A binder for this ASCH domain-containing protein faces a surface where charged side chains, hydroxyl groups and exposed loop backbone lie among small nonpolar patches. The chemical problem is to cover that surface while compensating polar groups for the water they lose.

Target sequence: MGEIDPEALLPNEHVRNAVREGEVTQLSRGATTRYAETGDTFELDGEAFEIVAVEERTLGELTDADARREGSADLEAYRERMVAVHPGDFEWDEESAIVSYRFERR

Starting minibinder, 89 residues: SPEKMLKLLAENAMLEGVNAMLNGFDLSLEKGKSKEEALKQLKEDAEYYYREFEEFKAKNPVPEKLKEDFEQFKRDVEKLIERLRRRKQ

Modelled complex:
């Protein structure tokens, strides 16, 4: 349990804004790097948040509910965003290992 | 259409682009690329968005707020690159 730098997990100012407003409550990352553990905290403009779940899975295990927690209407919209942000050859590999971080305002 | 492209750039570059670039960096390392190779790819991905936005701006009216948001995106990318250069992996 510890305090983490929010910019390590949430490097995008617009995503940090969405988290502050409660519109995003989950973020998934590739599993190569572990960014947080359950119980870790971070602050956004003086407001405290806590990591309430850290789940190891694959891209293929994501659901519409996961996508909605991450700010998309559904999983298809989420997948479309992931593909669109990479020029050229990005492929949605359902076996890719990911870690999902869920957080709540404290 | 220009409206669809504008929405794509706003949604993909500013809301998700930095996040997706970080995911791509980590994935590159997982696939065996060196940190230097992964950073080069990340920079190339960012330059793709910079070029697309500049080309769109040259041909279309762009709201001032969207221009400001894209400048924030560029700042976020630079901060990410610096953070990754210092990261142990």
């Amino acid at each position: 349990m510890g305090e983490i730098d929010p910019e390590a997990l949430l490097p995008n100012e617009h995503v940090r804004n969405a988290v502050r407003e409660g519109e995003v409550t989950q973020l998934s990352r590739g599993a190569t790097t572990r960014y947080a553990e359950t119980g870790d905290t971070f602050e956004l403009d003086g407001e405290a948040f806590e990591i309430v779940a850290v789940e190891e899975r694959t891209l293929g295990e994501l659901t519409d509910a996961d996508a909605r927690r991450e700010g998309s209407a559904d999983l298809e919209a989420y997948r479309e965003r992931m593909v669109a942000v990479h020029p050229g050859d990005f492929e949605w590999d359902e076996e890719s290992a990911i870690v999902s971080y869920r957080f709540e305002r404290r | 259409s220009p409206e669809k492209m504008l929405k794509l750039l706003a949604e993909n570059a500013m809301l998700e682009g930095v996040n997706a670039m970080l995911n791509g960096f980590d994935l590159s390392l997982e696939k065996g690329k060196s940190k230097e190779e992964a950073l080069k790819q990340l920079k190339e991905d960012a330059e793709y968005y910079y070029r697309e936005f500049e080309e769109f701006k040259a041909k279309n009216p762009v709201p001032e707020k969207l221009k400001e948001d894209f400048e924030q995106f560029k700042r976020d990318v630079e901060k990410l690159i610096e953070r990754l250069r210092r990261r142990k992996q």

All structures and outcomes here are computed predictions, untested by experiment. Each trial swaps binder residues in the working design, the best so far, and is compared with it.

Trial 1. On binder helix 1, L22 touches target P11, R29 and Y35, and N23 touches R29. On helix 2, Q41 has no steady partner, while Y49 hydrogen-bonds to the backbone of target V85. What does L22Q/N23D/Q41K/Y49W do?

Result: It is predicted to boost binding and becomes the working design. Q22 hydrogen-bonds to target R29 and Y35, D23 forms a salt bridge with R29, and W49 lies against target A84, V85 and P87. No single swap can be credited.

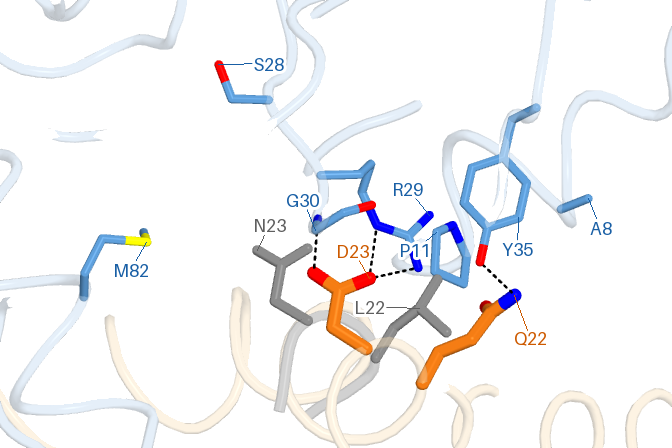
L22Q/N23D near target R29, G30 and Y35, with old side chains gray, new ones orange and target residues blue. Here and below, any dashes link polar atoms that lie close in one sampled model; a bond that most other predictions lack is treated as absent in the text.

Trial 2. Binder D45 on helix 2 rests against target P87, and Q72 on helix 3 against target E13. How does D45T/Q72E fare?

Result: The pair is predicted to diminish binding. T45 still touches P87, but E72 puts a negative charge beside E13, so repulsion is a plausible cause.

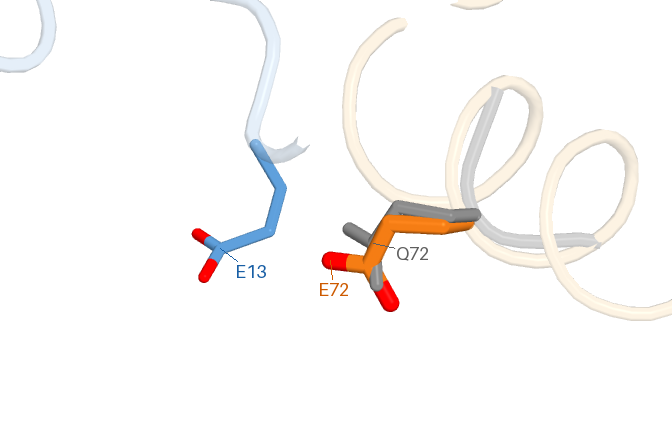
Q72E beside target E13.

Trial 3. Binder Q22 hydrogen-bonds to target R29 and Y35, and D26, a turn along helix 1, to target T33 and Y35. What follows from Q22E/D26E?

Result: Predicted binding is diminished. E22 gains a salt bridge with R29, but both positions lose their hydrogen bonds to Y35, which may outweigh it.

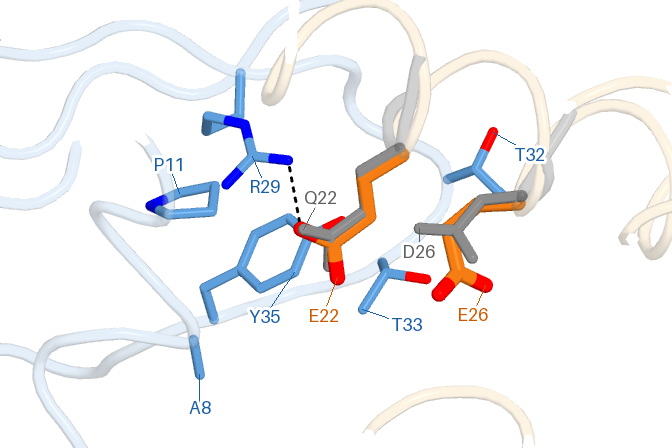
Q22E/D26E with target R29, T33 and Y35.

Trial 4. Binder Y48 on helix 2 lies against target P87. What happens with Y48Q?

Result: This swap is predicted to diminish binding. Q48 finds no lasting partner, and binder W49 loses target A84 and P87. Aromatic rings stack well on proline, so the tyrosine probably steadies this patch.

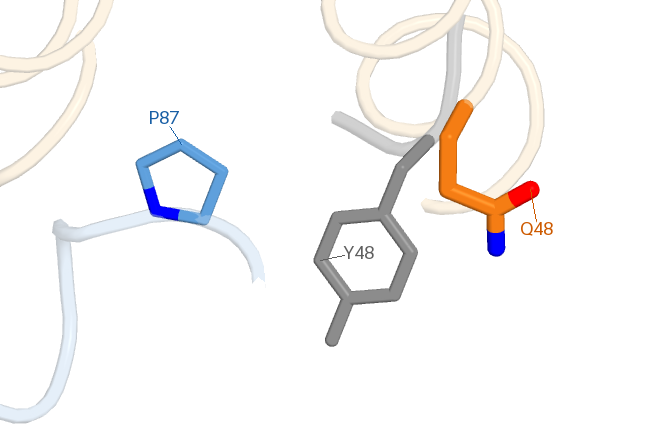
Y48Q beside target P87.

Trial 5. Binder K79 on helix 3 forms a salt bridge with target E7 but sits near the target's positive R16. What does K79F do?

Result: Binding is expected to diminish. F79 makes no steady contact, suggesting that the salt bridge is worth more than relief from the like charge.

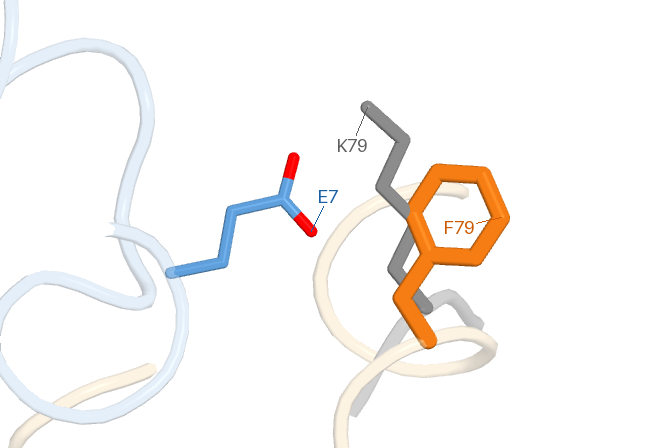
K79F with target E7.

Trial 6. Binder D26 touches target T32 and hydrogen-bonds to T33 and Y35. How does D26L fare?

Result: It is predicted to diminish binding. Leucine keeps only the T32 contact. Its side chain cannot accept hydrogen bonds from the two hydroxyls, the likely cost.

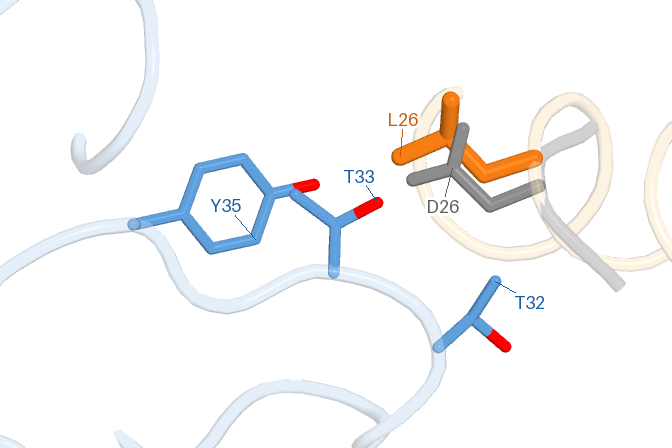
D26L with target T32, T33 and Y35.

Trial 7. Binder D23 pairs with target R29 and hydrogen-bonds to the backbone of target G30. What comes of D23S?

Result: The swap is predicted to boost binding and is carried forward. The binder shifts, S23 hydrogen-bonds to R29 and touches target M82, and binder N19 gains a hydrogen bond to R29. A smaller polar group may let the helix settle better.

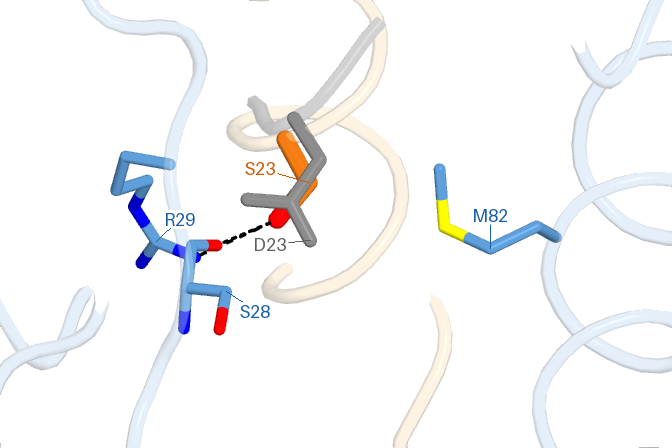
D23S near target S28, R29 and M82, with the old binder laid onto the new pose.

Trial 8. Binder E16 on helix 1 forms a salt bridge with target R81. What does E16H do?

Result: A boost in binding is predicted, and H16 joins the working design. It hydrogen-bonds to R81 and also reaches target G71. The ring's packing may matter more here than an opposite charge.

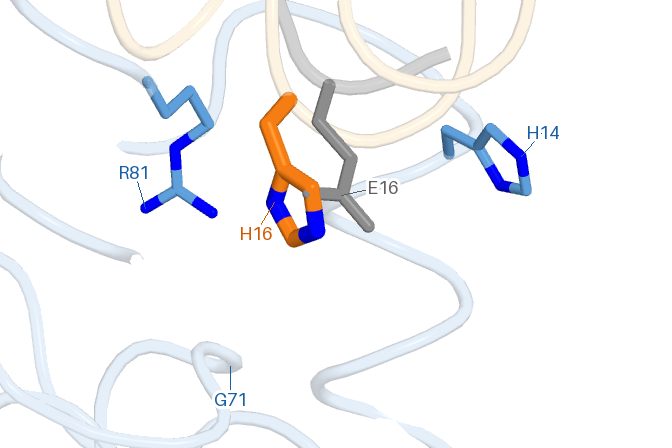
E16H with target H14, G71 and R81.

Trial 9. Binder E30 on helix 1 touches target A31 and A97 and hydrogen-bonds to both the side chain and backbone of target T32. What happens with E30K?

Result: It is predicted to diminish binding sharply. The binder cannot be placed reliably, so its contacts are unknown. Lysine presumably cannot replace the carboxylate as a hydrogen-bond acceptor.

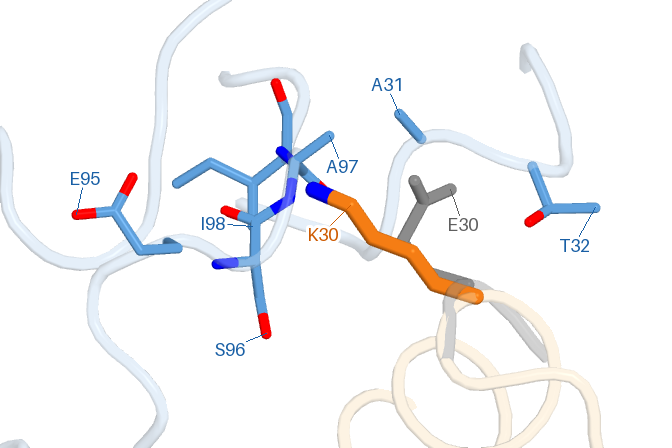
E30K near target A31, T32 and A97, with the variant laid onto the earlier design's pose.

Trial 10. Along binder helix 1, L15 touches target H14, Q22 bonds to target A8, R29 and Y35, L27 meets target L59 and F90, and E30 holds target T32. How does L15R/Q22E/L27K/E30Q fare?

Result: Predicted binding is greatly diminished. The pose moves, K27 leaves the nonpolar patch, and Q30 loses the bond to T32's backbone. Both losses could contribute, though neither is isolated.

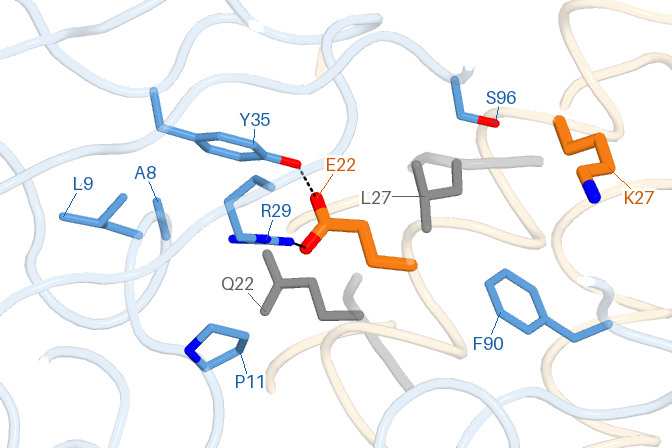
Q22E/L27K with target R29, Y35 and F90.

Trial 11. R87, in the binder's terminal loop, hydrogen-bonds to target T33 and Y35. What follows from R87H?

Result: Predicted binding is essentially unchanged, and R87 stays. Histidine rests against both residues without those bonds, suggesting that packing can substitute.

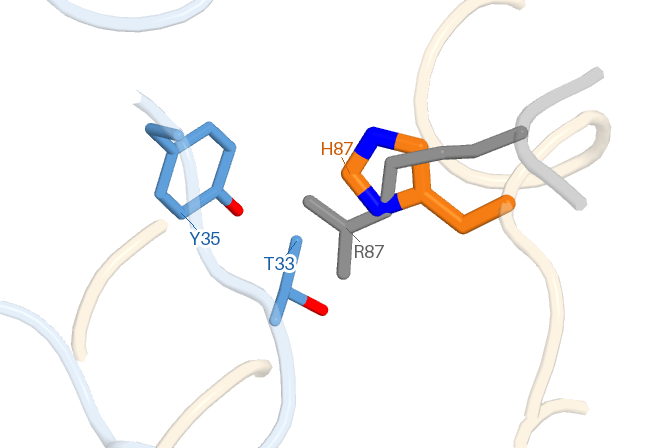
R87H beside target T33 and Y35.

Trial 12. Binder H16 and N19 hydrogen-bond to target R81 and R29 respectively, D45 touches target P87, and D76 on helix 3 touches target N12. What does H16Y/N19D/D45T/D76E do?

Result: The set is predicted to leave binding about level and is not kept. D19 forms a salt bridge with R29, but binder Q22 loses its bond there and E76 nears the like charge of target E13. Gains and losses may cancel.

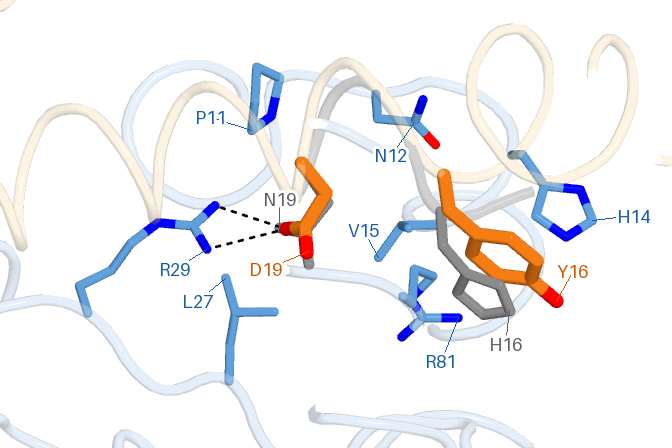
H16Y/N19D with target H14, V15, R29 and R81.

Trial 13. Binder H16 touches target G71 and hydrogen-bonds to R81. What comes of H16D?

Result: Binding is predicted to diminish steeply. D16 forms a salt bridge with R81 but loses G71. Both acids trail histidine here, and the shorter fares poorly, so reach and packing seem to outweigh charge.

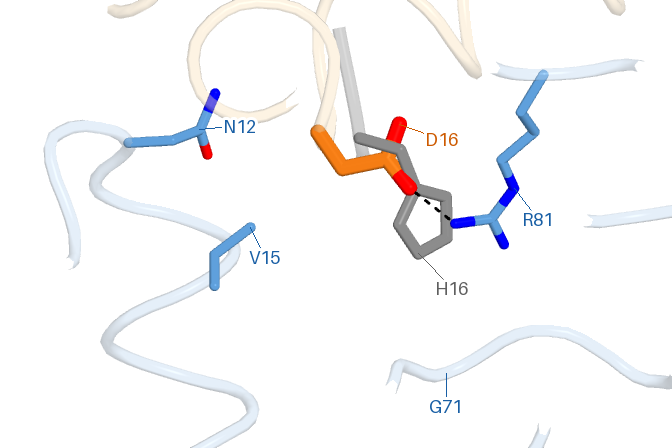
H16D with target G71 and R81.

Trial 14. On binder helix 1, L15 touches target H14 and M21 target V85. Binder K41 and R83, on helices 2 and 3, bond to the target backbone at P87 and E7 respectively. How does L15A/M21I/K41T/R83H fare?

Result: Together they are predicted to diminish binding severely, and no trustworthy pose emerges. Shortening side chains on all three helices may remove too much support, but the cause cannot be assigned.

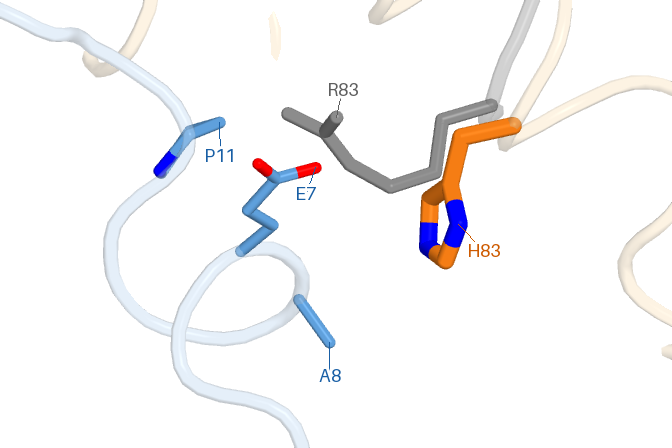
R83H with target E7, A8 and P11.

Trial 15. Binder M21 touches target V85, and K31, farther along helix 1, forms a salt bridge with target E91. What happens with M21L/K31Y?

Result: The pair is predicted to diminish binding greatly. Neither new residue holds a contact. Methionine's flexible reach, lysine's charge or both may be needed.

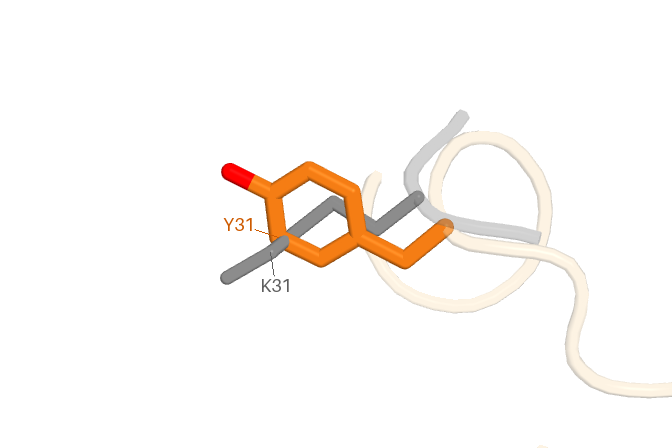
K31Y, with the old binder laid onto the new pose and no target residue near enough to draw.

Trial 16. Binder A20 on helix 1 touches target V85, S23 bonds to target S28 and R29, E30 to target T32, and R83 to target E7. What does A20S/S23Q/E30L/R83D do?

Result: Much diminished binding is predicted. Q23 trades its bonds for one to target Y78, L30 only leans on T32 and nearby residues, and D83 brings a negative charge to E7. Any of these could contribute.

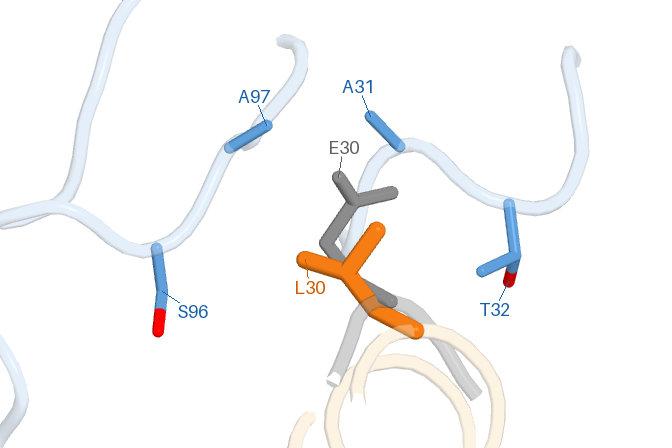
E30L with target T32, S96 and A97.

Trial 17. Binder E30 hydrogen-bonds to target T32 through both its side chain and its backbone. What follows from E30F?

Result: It is predicted to diminish binding. F30 keeps the bond made by its own backbone and lies against target S96 and A97, which apparently repays only part of the carboxylate's loss.

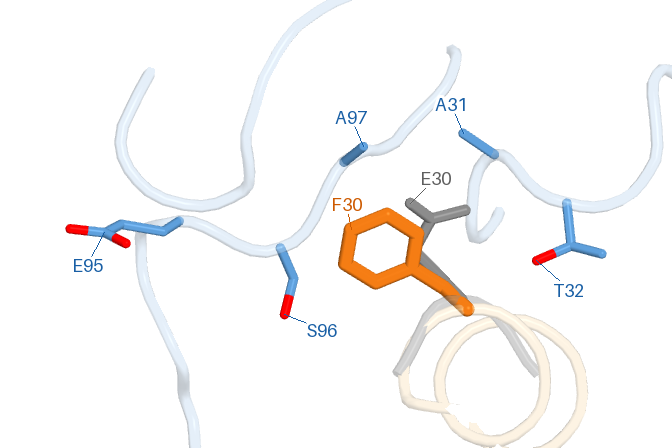
E30F with target T32, S96 and A97.

Trial 18. Binder Q22 touches target P11 and bonds to A8, R29 and Y35, while D45 touches target P87. How does Q22L/D45T fare?

Result: The pair is predicted to boost binding, and both swaps are kept. L22 nestles against P11, R29 and Y35, while T45 only grazes target V85 and H86. Nonpolar packing at position 22 may help, though it is not tested alone. Glutamine's place in trial 1's successful set therefore need not mean that it helps.

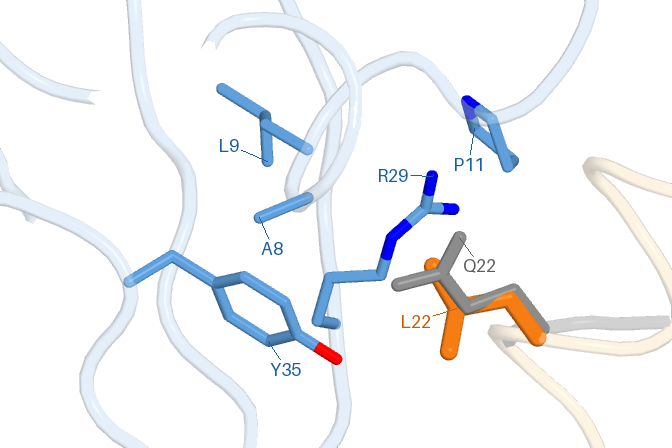
Q22L with target P11, R29 and Y35.

Trial 19. The binder's own N12, on helix 1, now hydrogen-bonds to target R81. What does N12I do?

Result: Predicted binding diminishes. I12 touches target V85 instead, which seems not to make up for the lost hydrogen bond.

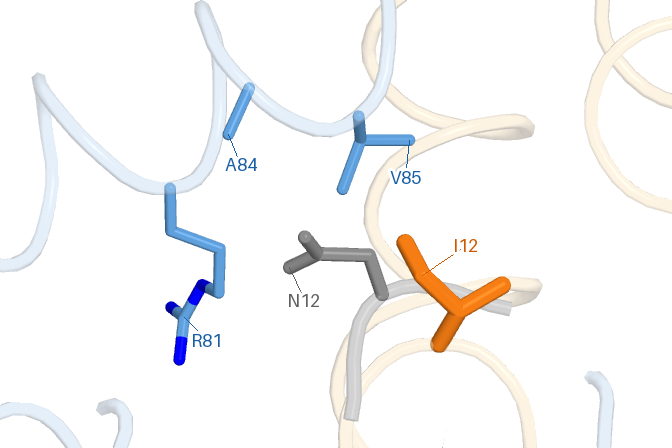
N12I with target R81, A84 and V85.

The best design overall comes from trial 18. It differs from the start by E16H/N23S/Q41K/D45T/Y49W and is predicted to bind far better, with a confidently modelled interface.

Final sequence: SPEKMLKLLAENAMLHGVNAMLSGFDLSLEKGKSKEEALKKLKETAEYWYREFEEFKAKNPVPEKLKEDFEQFKRDVEKLIERLRRRKQ

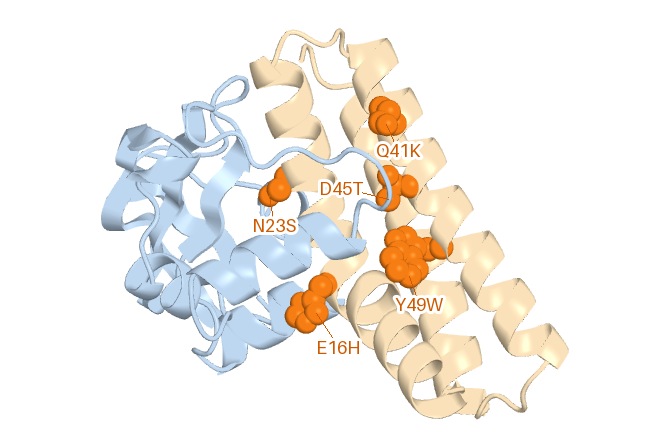
The final complex, with the target pale blue, the binder pale orange and side chains that differ from the start as orange spheres.

The predictions favor an interface carried by binder helix 1. Single swaps give the clearest support: histidine at 16 against target R81, a small serine at 23 beside target R29, and hydrogen-bond acceptors at 12, 26 and 30, namely asparagine for target R81, aspartate for Y35 and glutamate for T32. Grouped swaps suggest, less firmly, leucines at 22 and 27 for the target's P11/Y35 and L59/F90 patches, methionine at 21, and lysine at 31 for target E91. The other helices add an aromatic ring at 48 against target P87 and positive charges at 79 and probably 83 for target E7.

The predictions disfavor acids at binder position 16, lysine at 30, and nonpolar replacements at 12, 26, 30 or 79. Acids at 72 and 83, facing target glutamates, also look unfavorable. A new salt bridge is no assurance of better predicted binding when it costs packing or well-placed hydrogen bonds.